# Side-chain swaps in a minibinder against eIF4E

The target is eukaryotic translation initiation factor 4E (eIF4E).

Target sequence: MKSPPAQAAPYPGMQQKYFLTAIIFFRWALWFFKNDKSKTWQANLRLISKFDTVEDFWALYNHIQLSSNLMPGCDYSLFKDGIEPMWEDEKNKRGGRWLITLNKQQRRSDLDRFWLETLLCLIGESFDDYSDDVCGAVVNVRTKGDKIAIWTTECENRDAVTHIGRVYKERLGLPQKIVIGYQSHADTATKSGSTTKNRFVV

Starting binder: RNNLEAFVRLVLEVFFRRFMRNPEDFPEIQAEYLQFLQALLDAGLMTEEERESAIEEMTEAYNARQARRRRR

Here is the predicted structure of the unmutated complex.
Amino acid sequence: MKSPPAQAAPYPGMQQKYFLTAIIFFRWALWFFKNDKSKTWQANLRLISKFDTVEDFWALYNHIQLSSNLMPGCDYSLFKDGIEPMWEDEKNKRGGRWLITLNKQQRRSDLDRFWLETLLCLIGESFDDYSDDVCGAVVNVRTKGDKIAIWTTECENRDAVTHIGRVYKERLGLPQKIVIGYQSHADTATKSGSTTKNRFVV
Amino acid sequence: RNNLEAFVRLVLEVFFRRFMRNPEDFPEIQAEYLQFLQALLDAGLMTEEERESAIEEMTEAYNARQARRRRR
């Protein structure tokens, strides 16, 4: 088995002929959102590319802008192929998200490294058997403060949700004192001017 | 950004996860894993101690998974 070695250049000191393609179990789709007020939300959402090898992921990642360099109002989303990055998707509507809220200073210090670590958690299936509950992840670049979230498929799956949150917090290197919360998408959709309640915290 | 370190880490995790999902294919997966680890060693990107630790970790995971199956 082999993929063409198109964009995946050999790493220094490694010969092309010995480099095996690292096939990922899921195909992932990277989406981009740019806030253009003349368009509907759905028209502003664009599929950038899909990949199913580590090499193709890195080629894509090295080609696109870092989140910290995006205009405010933009998003990246990485979702399993077949799951659209919207709560209305059949795989998302009963689920929720582990939300990481960043302050303005953290755009410089944390945003890009947290987003990359989030991508690595998804692609590397870092949540053991509960990685099947993961749908994707979203980064929102906003003037008032950036957000990163991992989306899971079922907010009632307490064991899956809490395991994912615990591992994710550890992978981000957040101190135990810092608390992150999980919000169902249904609760988020029904809020009116108030903060969405956390179904879980870790 | 240390893209090379992140790339290596991700490839190792993907091999490990591929094994966990397809334990019946372990000999093939192990052979590819060993080939990749050797390439890292040859390139100076992994020490021999790190390579031996990675091999041991995958072998222990395989043995633990096989032990669970035998208890039935």

Nothing here is measured: every structure and every effect on binding is a model's prediction.

## R9E and R21Y

Swapping R9E and R21Y together in the binder's first helix sends computed binding far down. In the starting design, Arg9 forms a salt bridge with target Glu117, while Arg21 lies against target Phe25 and Phe26 and pairs with Glu125 and Asp132. The variant has no reliable placement on the target. Losing positive charges that face acidic residues is a plausible cause, though either swap could be responsible. Neither is kept.

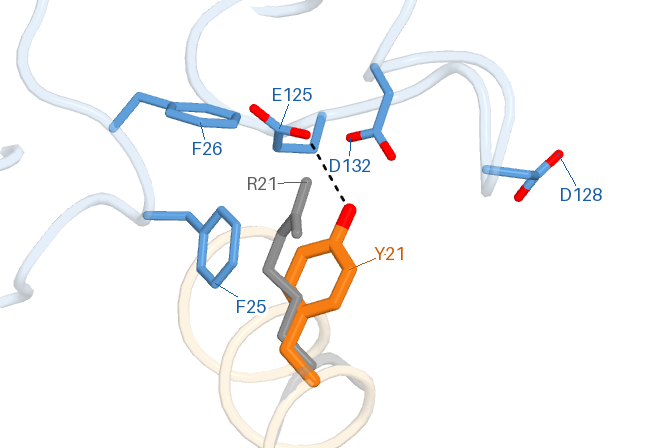
R21Y near target Phe25, Phe26, Glu125 and Asp132, with the old side chain gray, the new one orange and target residues blue. These views use one predicted model apiece and draw its polar contacts as dashes; the text goes by what most predictions agree on, which may be fewer bonds.

## N3L and F7D

With N3L and F7D, predicted affinity increases. Binder Leu3 rests on target Trp58, as Asn3 did, but offers a nonpolar surface. Asp7 gives up the contacts of Phe7 with target Tyr11 and Val54, yet stays against Trp58 and hydrogen-bonds to it, a natural pairing of carboxylate and indole NH. Binder Glu13 also gains a hydrogen bond to target Ser126. Both swaps are carried forward, their separate contributions unresolved.

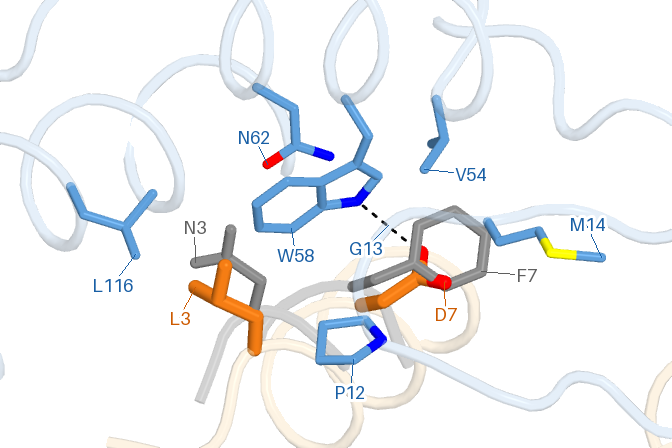
N3L and F7D with target Met14, Val54, Trp58 and Asn62.

## A6M and R21Q

This variant, A6M with R21Q, ranks far worse than the best design so far and is dropped. The model cannot settle on a bound arrangement. Binder Ala6 sits against target Trp58, where methionine may be too bulky, and neutral glutamine cannot reproduce the salt bridges of Arg21. Either change could account for the loss.

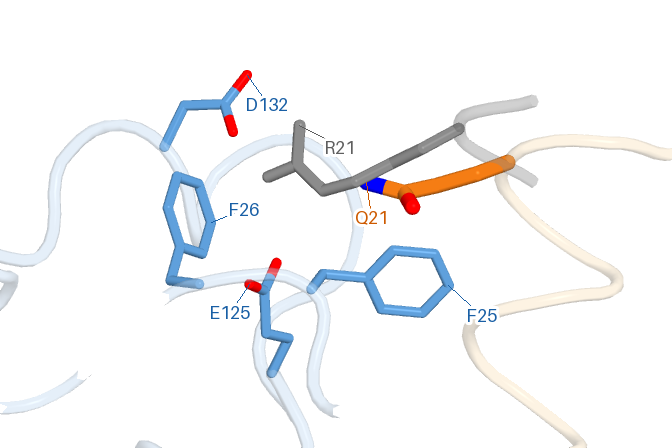
R21Q with target Phe25, Phe26, Glu125 and Asp132.

## L3H

L3H is predicted to be tolerated, with little change in rank. Binder His3 keeps the contact with target Trp58, reaches Tyr61 and hydrogen-bonds to Asn62, while binder Leu10 loses touch with target Phe57. The gains and the loss may offset each other. Leu3 stays.

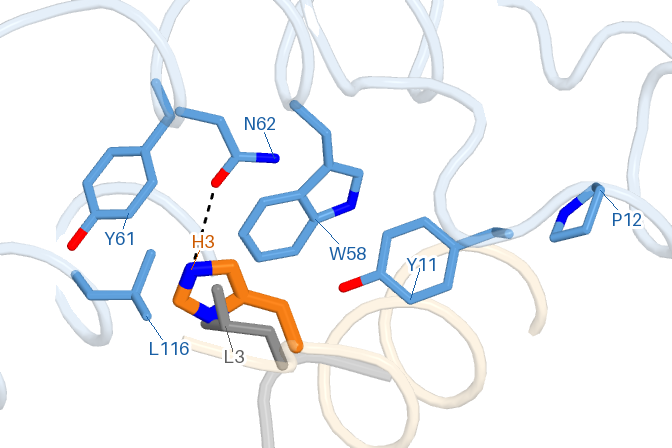
L3H with target Trp58, Tyr61 and Asn62.

## L10W

Computed binding drops sharply with L10W. Binder Leu10, on the first helix, nestles among target Val54, Phe57, Leu120 and Ile123, and with tryptophan in its place no dependable complex emerges. Both side chains are hydrophobic, so the likely problem is a rigid double ring too large for the pocket. Leucine is retained.

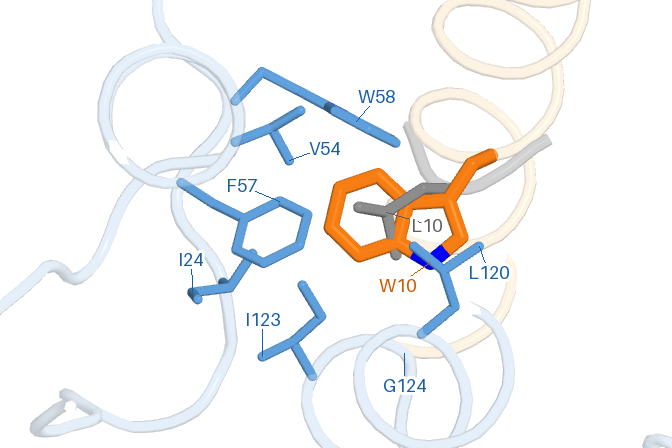
L10W with target Val54, Phe57, Leu120 and Ile123.

## D7E and A39V

Together, D7E and A39V leave predicted affinity about the same. The longer binder Glu7 still touches target Trp58, but also reaches Gly13 and Met14 and moves its hydrogen bond to the Met14 backbone. On the second helix, Val39 meets target Leu20, whereas Ala39 had no lasting contact. Binder Leu10 adds a contact with Trp58. The added contacts bring no net benefit, and neither swap is adopted.

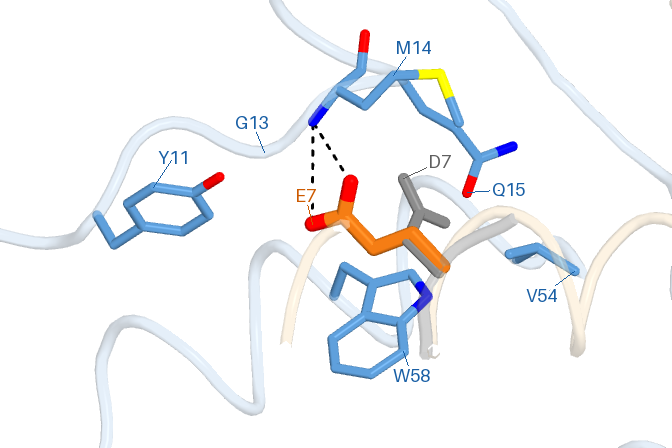
D7E with target Gly13, Met14 and Trp58.

## L3W

L3W is computed to be unfavorable. Binder Trp3 leaves target Trp58 and lies against Tyr11 and Pro12 instead, although binder Leu10 again picks up Trp58. Asparagine, leucine and histidine all touch Trp58 from position 3, so tryptophan may be too big to sit there. The best design so far keeps Leu3.

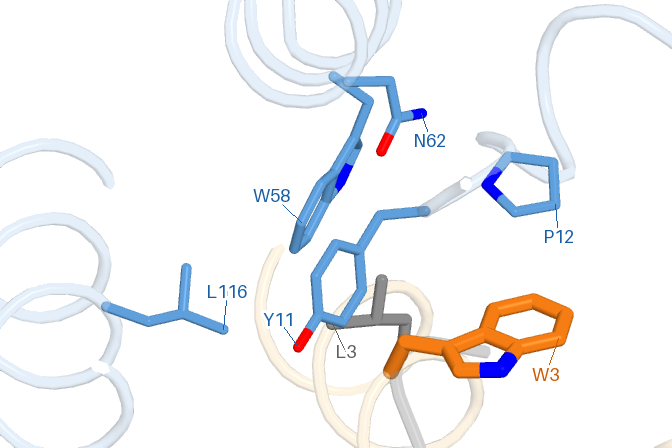
L3W with target Tyr11, Pro12 and Trp58.

## F19A

Predicted affinity increases with F19A, and the swap is carried forward. Neither Phe19 nor Ala19, on the binder's first helix, holds a contact with the target, so local contacts do not explain the result. Elsewhere, Arg65 on the binder's third helix gains a salt bridge with target Asp129. Removing the ring might let the helices settle differently, but that is conjecture.

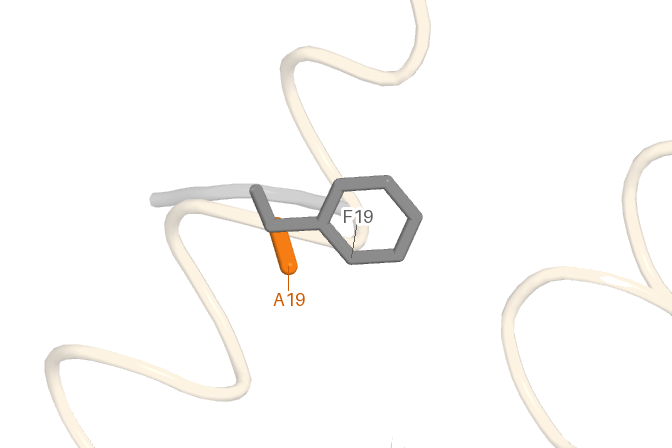
F19A, with no target residue close enough to be drawn.

## A6G and L10H

The pair A6G and L10H is predicted to be severely damaging, and the binder's position becomes uncertain. Glycine removes the methyl group that binder Ala6 presents to target Trp58 and tends to weaken helices. Histidine brings a polar ring to the hydrophobic pocket that binder Leu10 fills. Both are plausible liabilities, and both are discarded.

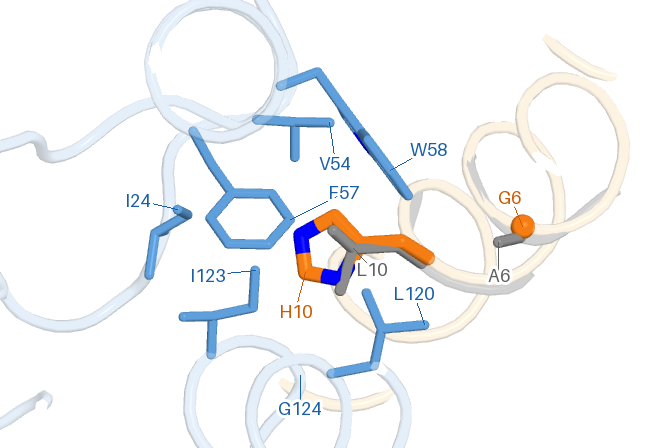
A6G and L10H with target Val54, Phe57, Trp58, Leu120 and Ile123.

## R9K

R9K barely moves computed binding. Binder Lys9 loses the salt bridge that Arg9 makes with target Glu117 and remains close to the like-charged target Arg171. That bridge therefore seems to matter little, though this says nothing about reversing the charge. Arg9 remains.

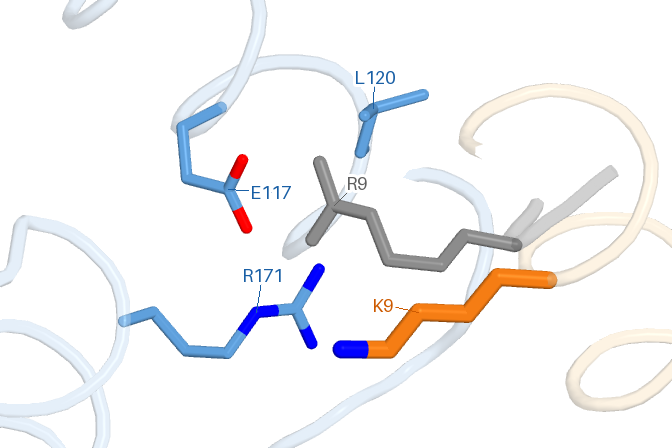
R9K with target Glu117, Leu120 and Arg171.

## L10A and F15M

With L10A and F15M, predicted affinity decreases steeply. Binder Ala10 only grazes target Val54, Trp58, Leu120 and Ile123, and no longer reaches Phe57. On the same helix, Met15 trades the packing of Phe15 on target Leu20 for a faint touch on Ala22. Binder Phe36 gains a contact with target Met14. An underfilled pocket is a likely cause, but the loss at position 15 may contribute. Neither swap is kept.

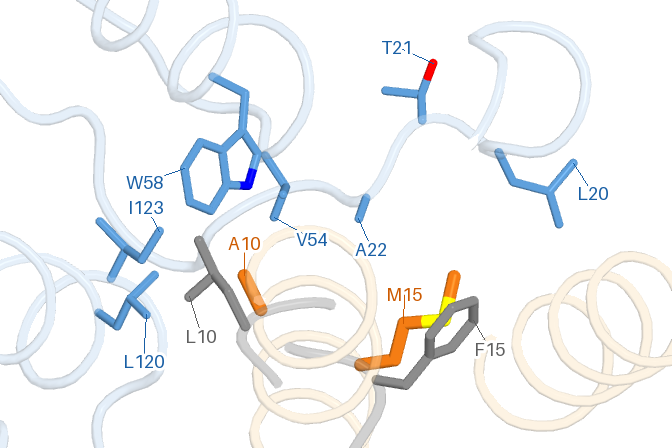
L10A and F15M with target Leu20, Ala22, Val54, Trp58, Leu120 and Ile123.

## D7F

D7F, which restores the starting residue, ranks worse. Binder Asp7 touches target Met14 and Trp58 and hydrogen-bonds to the latter, while Phe7 lies on Val54 and Trp58 without that bond. This single swap supports a benefit from Asp7 itself. Since glutamate was tolerated alongside A39V, the position seems to favor an acidic hydrogen-bond acceptor. Asp7 stays.

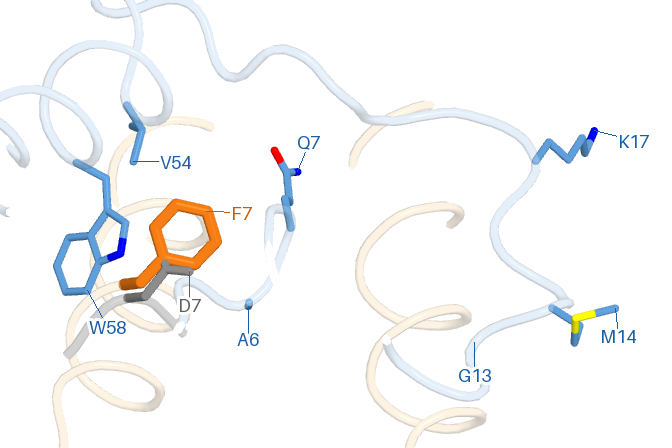
D7F with target Met14, Val54 and Trp58.

## R1Q and E13S

Computed binding goes up with R1Q and E13S. At the binder's N-terminus, Arg1 only brushes target Tyr61, Leu66 and Leu116, and Gln1 only brushes Arg113. On the first helix, Glu13 touches target Gly124, hydrogen-bonds to Ser126 and forms a salt bridge with Arg171. Ser13 gives up the last two and hydrogen-bonds to the Gly124 backbone, which may suit a short side chain. Binder Leu3 gains target Tyr11, while binder Phe36 loses target Leu20. Both swaps join the best design so far.

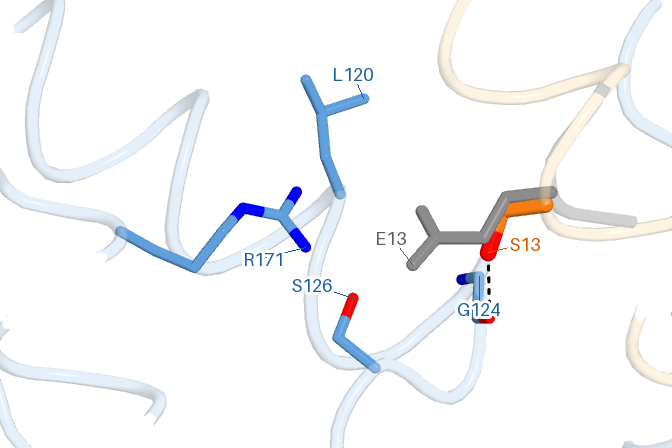
E13S with target Gly124, Ser126 and Arg171.

## Q1R and R72Q

The variant with Q1R and R72Q ranks about the same and is not adopted. The restored binder Arg1 has no persistent target contact, nor does either residue at position 72, and binder Leu3 slips off target Tyr11. This hints that E13S drove the preceding gain, although the accompanying R72Q prevents a clean test.

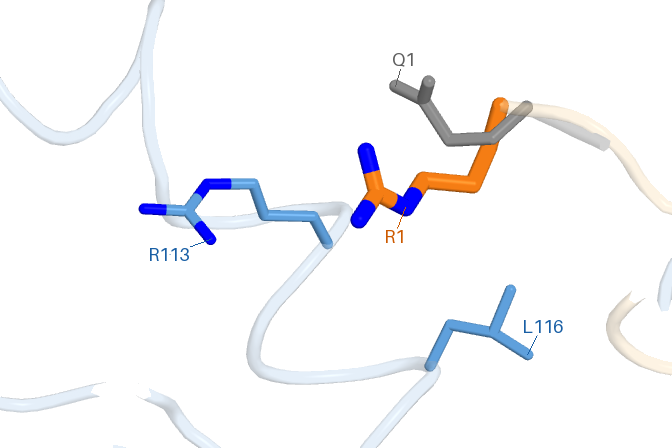
Q1R with target Arg113 and Leu116.

## L10F and R21V

Combining L10F with R21V is computed to be highly unfavorable, and no trustworthy bound structure results. Phenylalanine may crowd the space that binder Leu10 occupies among target Val54, Phe57, Trp58, Leu120 and Ile123. Valine lacks the reach and charge with which binder Arg21 engages target Glu125 and Asp132. The two effects cannot be separated, and neither swap is kept.

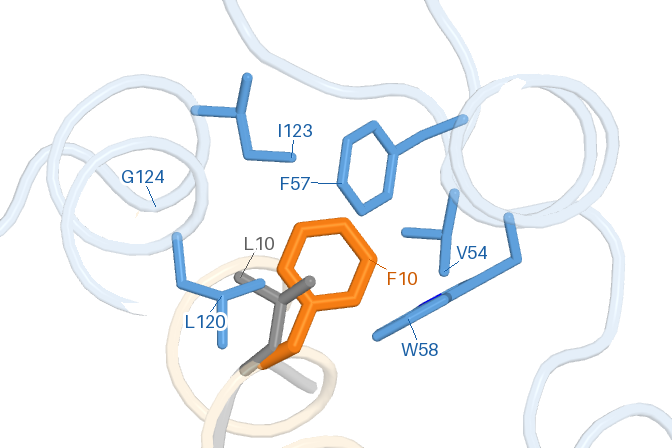
L10F with target Val54, Phe57, Trp58, Leu120 and Ile123.

## The resulting design

The best design overall carries R1Q, N3L, F7D, E13S and F19A. It ranks far better than the start in predicted binding, and its interface is modelled with confidence.

Final binder: QNLLEADVRLVLSVFFRRAMRNPEDFPEIQAEYLQFLQALLDAGLMTEEERESAIEEMTEAYNARQARRRRR

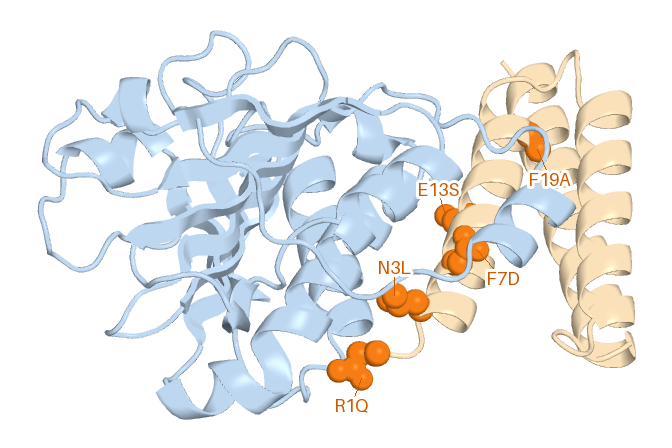
The final complex, with the target pale blue, the binder pale orange and side chains that differ from the start as orange spheres.

## What this target wants from a binder

The predictions favor a first helix that sets Leu10 into the hydrophobic pocket of target Val54, Phe57, Trp58, Leu120 and Ile123. Every variant replacing it ranks far worse, whether with a larger, smaller or polar residue, though only tryptophan is tested alone.

Around target Trp58, they favor an acidic residue over phenylalanine at binder position 7, and leucine or histidine over tryptophan at position 3. Ala6 is best left alone, although its replacements always come with other swaps.

Farther along, the favored design has a small polar Ser13 bonded to the target Gly124 backbone, and alanine at position 19, away from the target. Binder Arg17 and Arg65 pair with target Asp129, and Arg21 with Glu125 and Asp132. Removing Arg21 always accompanies a large predicted loss, though never as a lone swap, so keeping it is prudent. On the second helix, binder Phe36 and Ala39 add packing on target Tyr18.

Binder position 9 accepts lysine, and the chain ends seem permissive. The main things to avoid are a poor fit at position 10, excess bulk at position 3 and loss of the positive charge at position 21.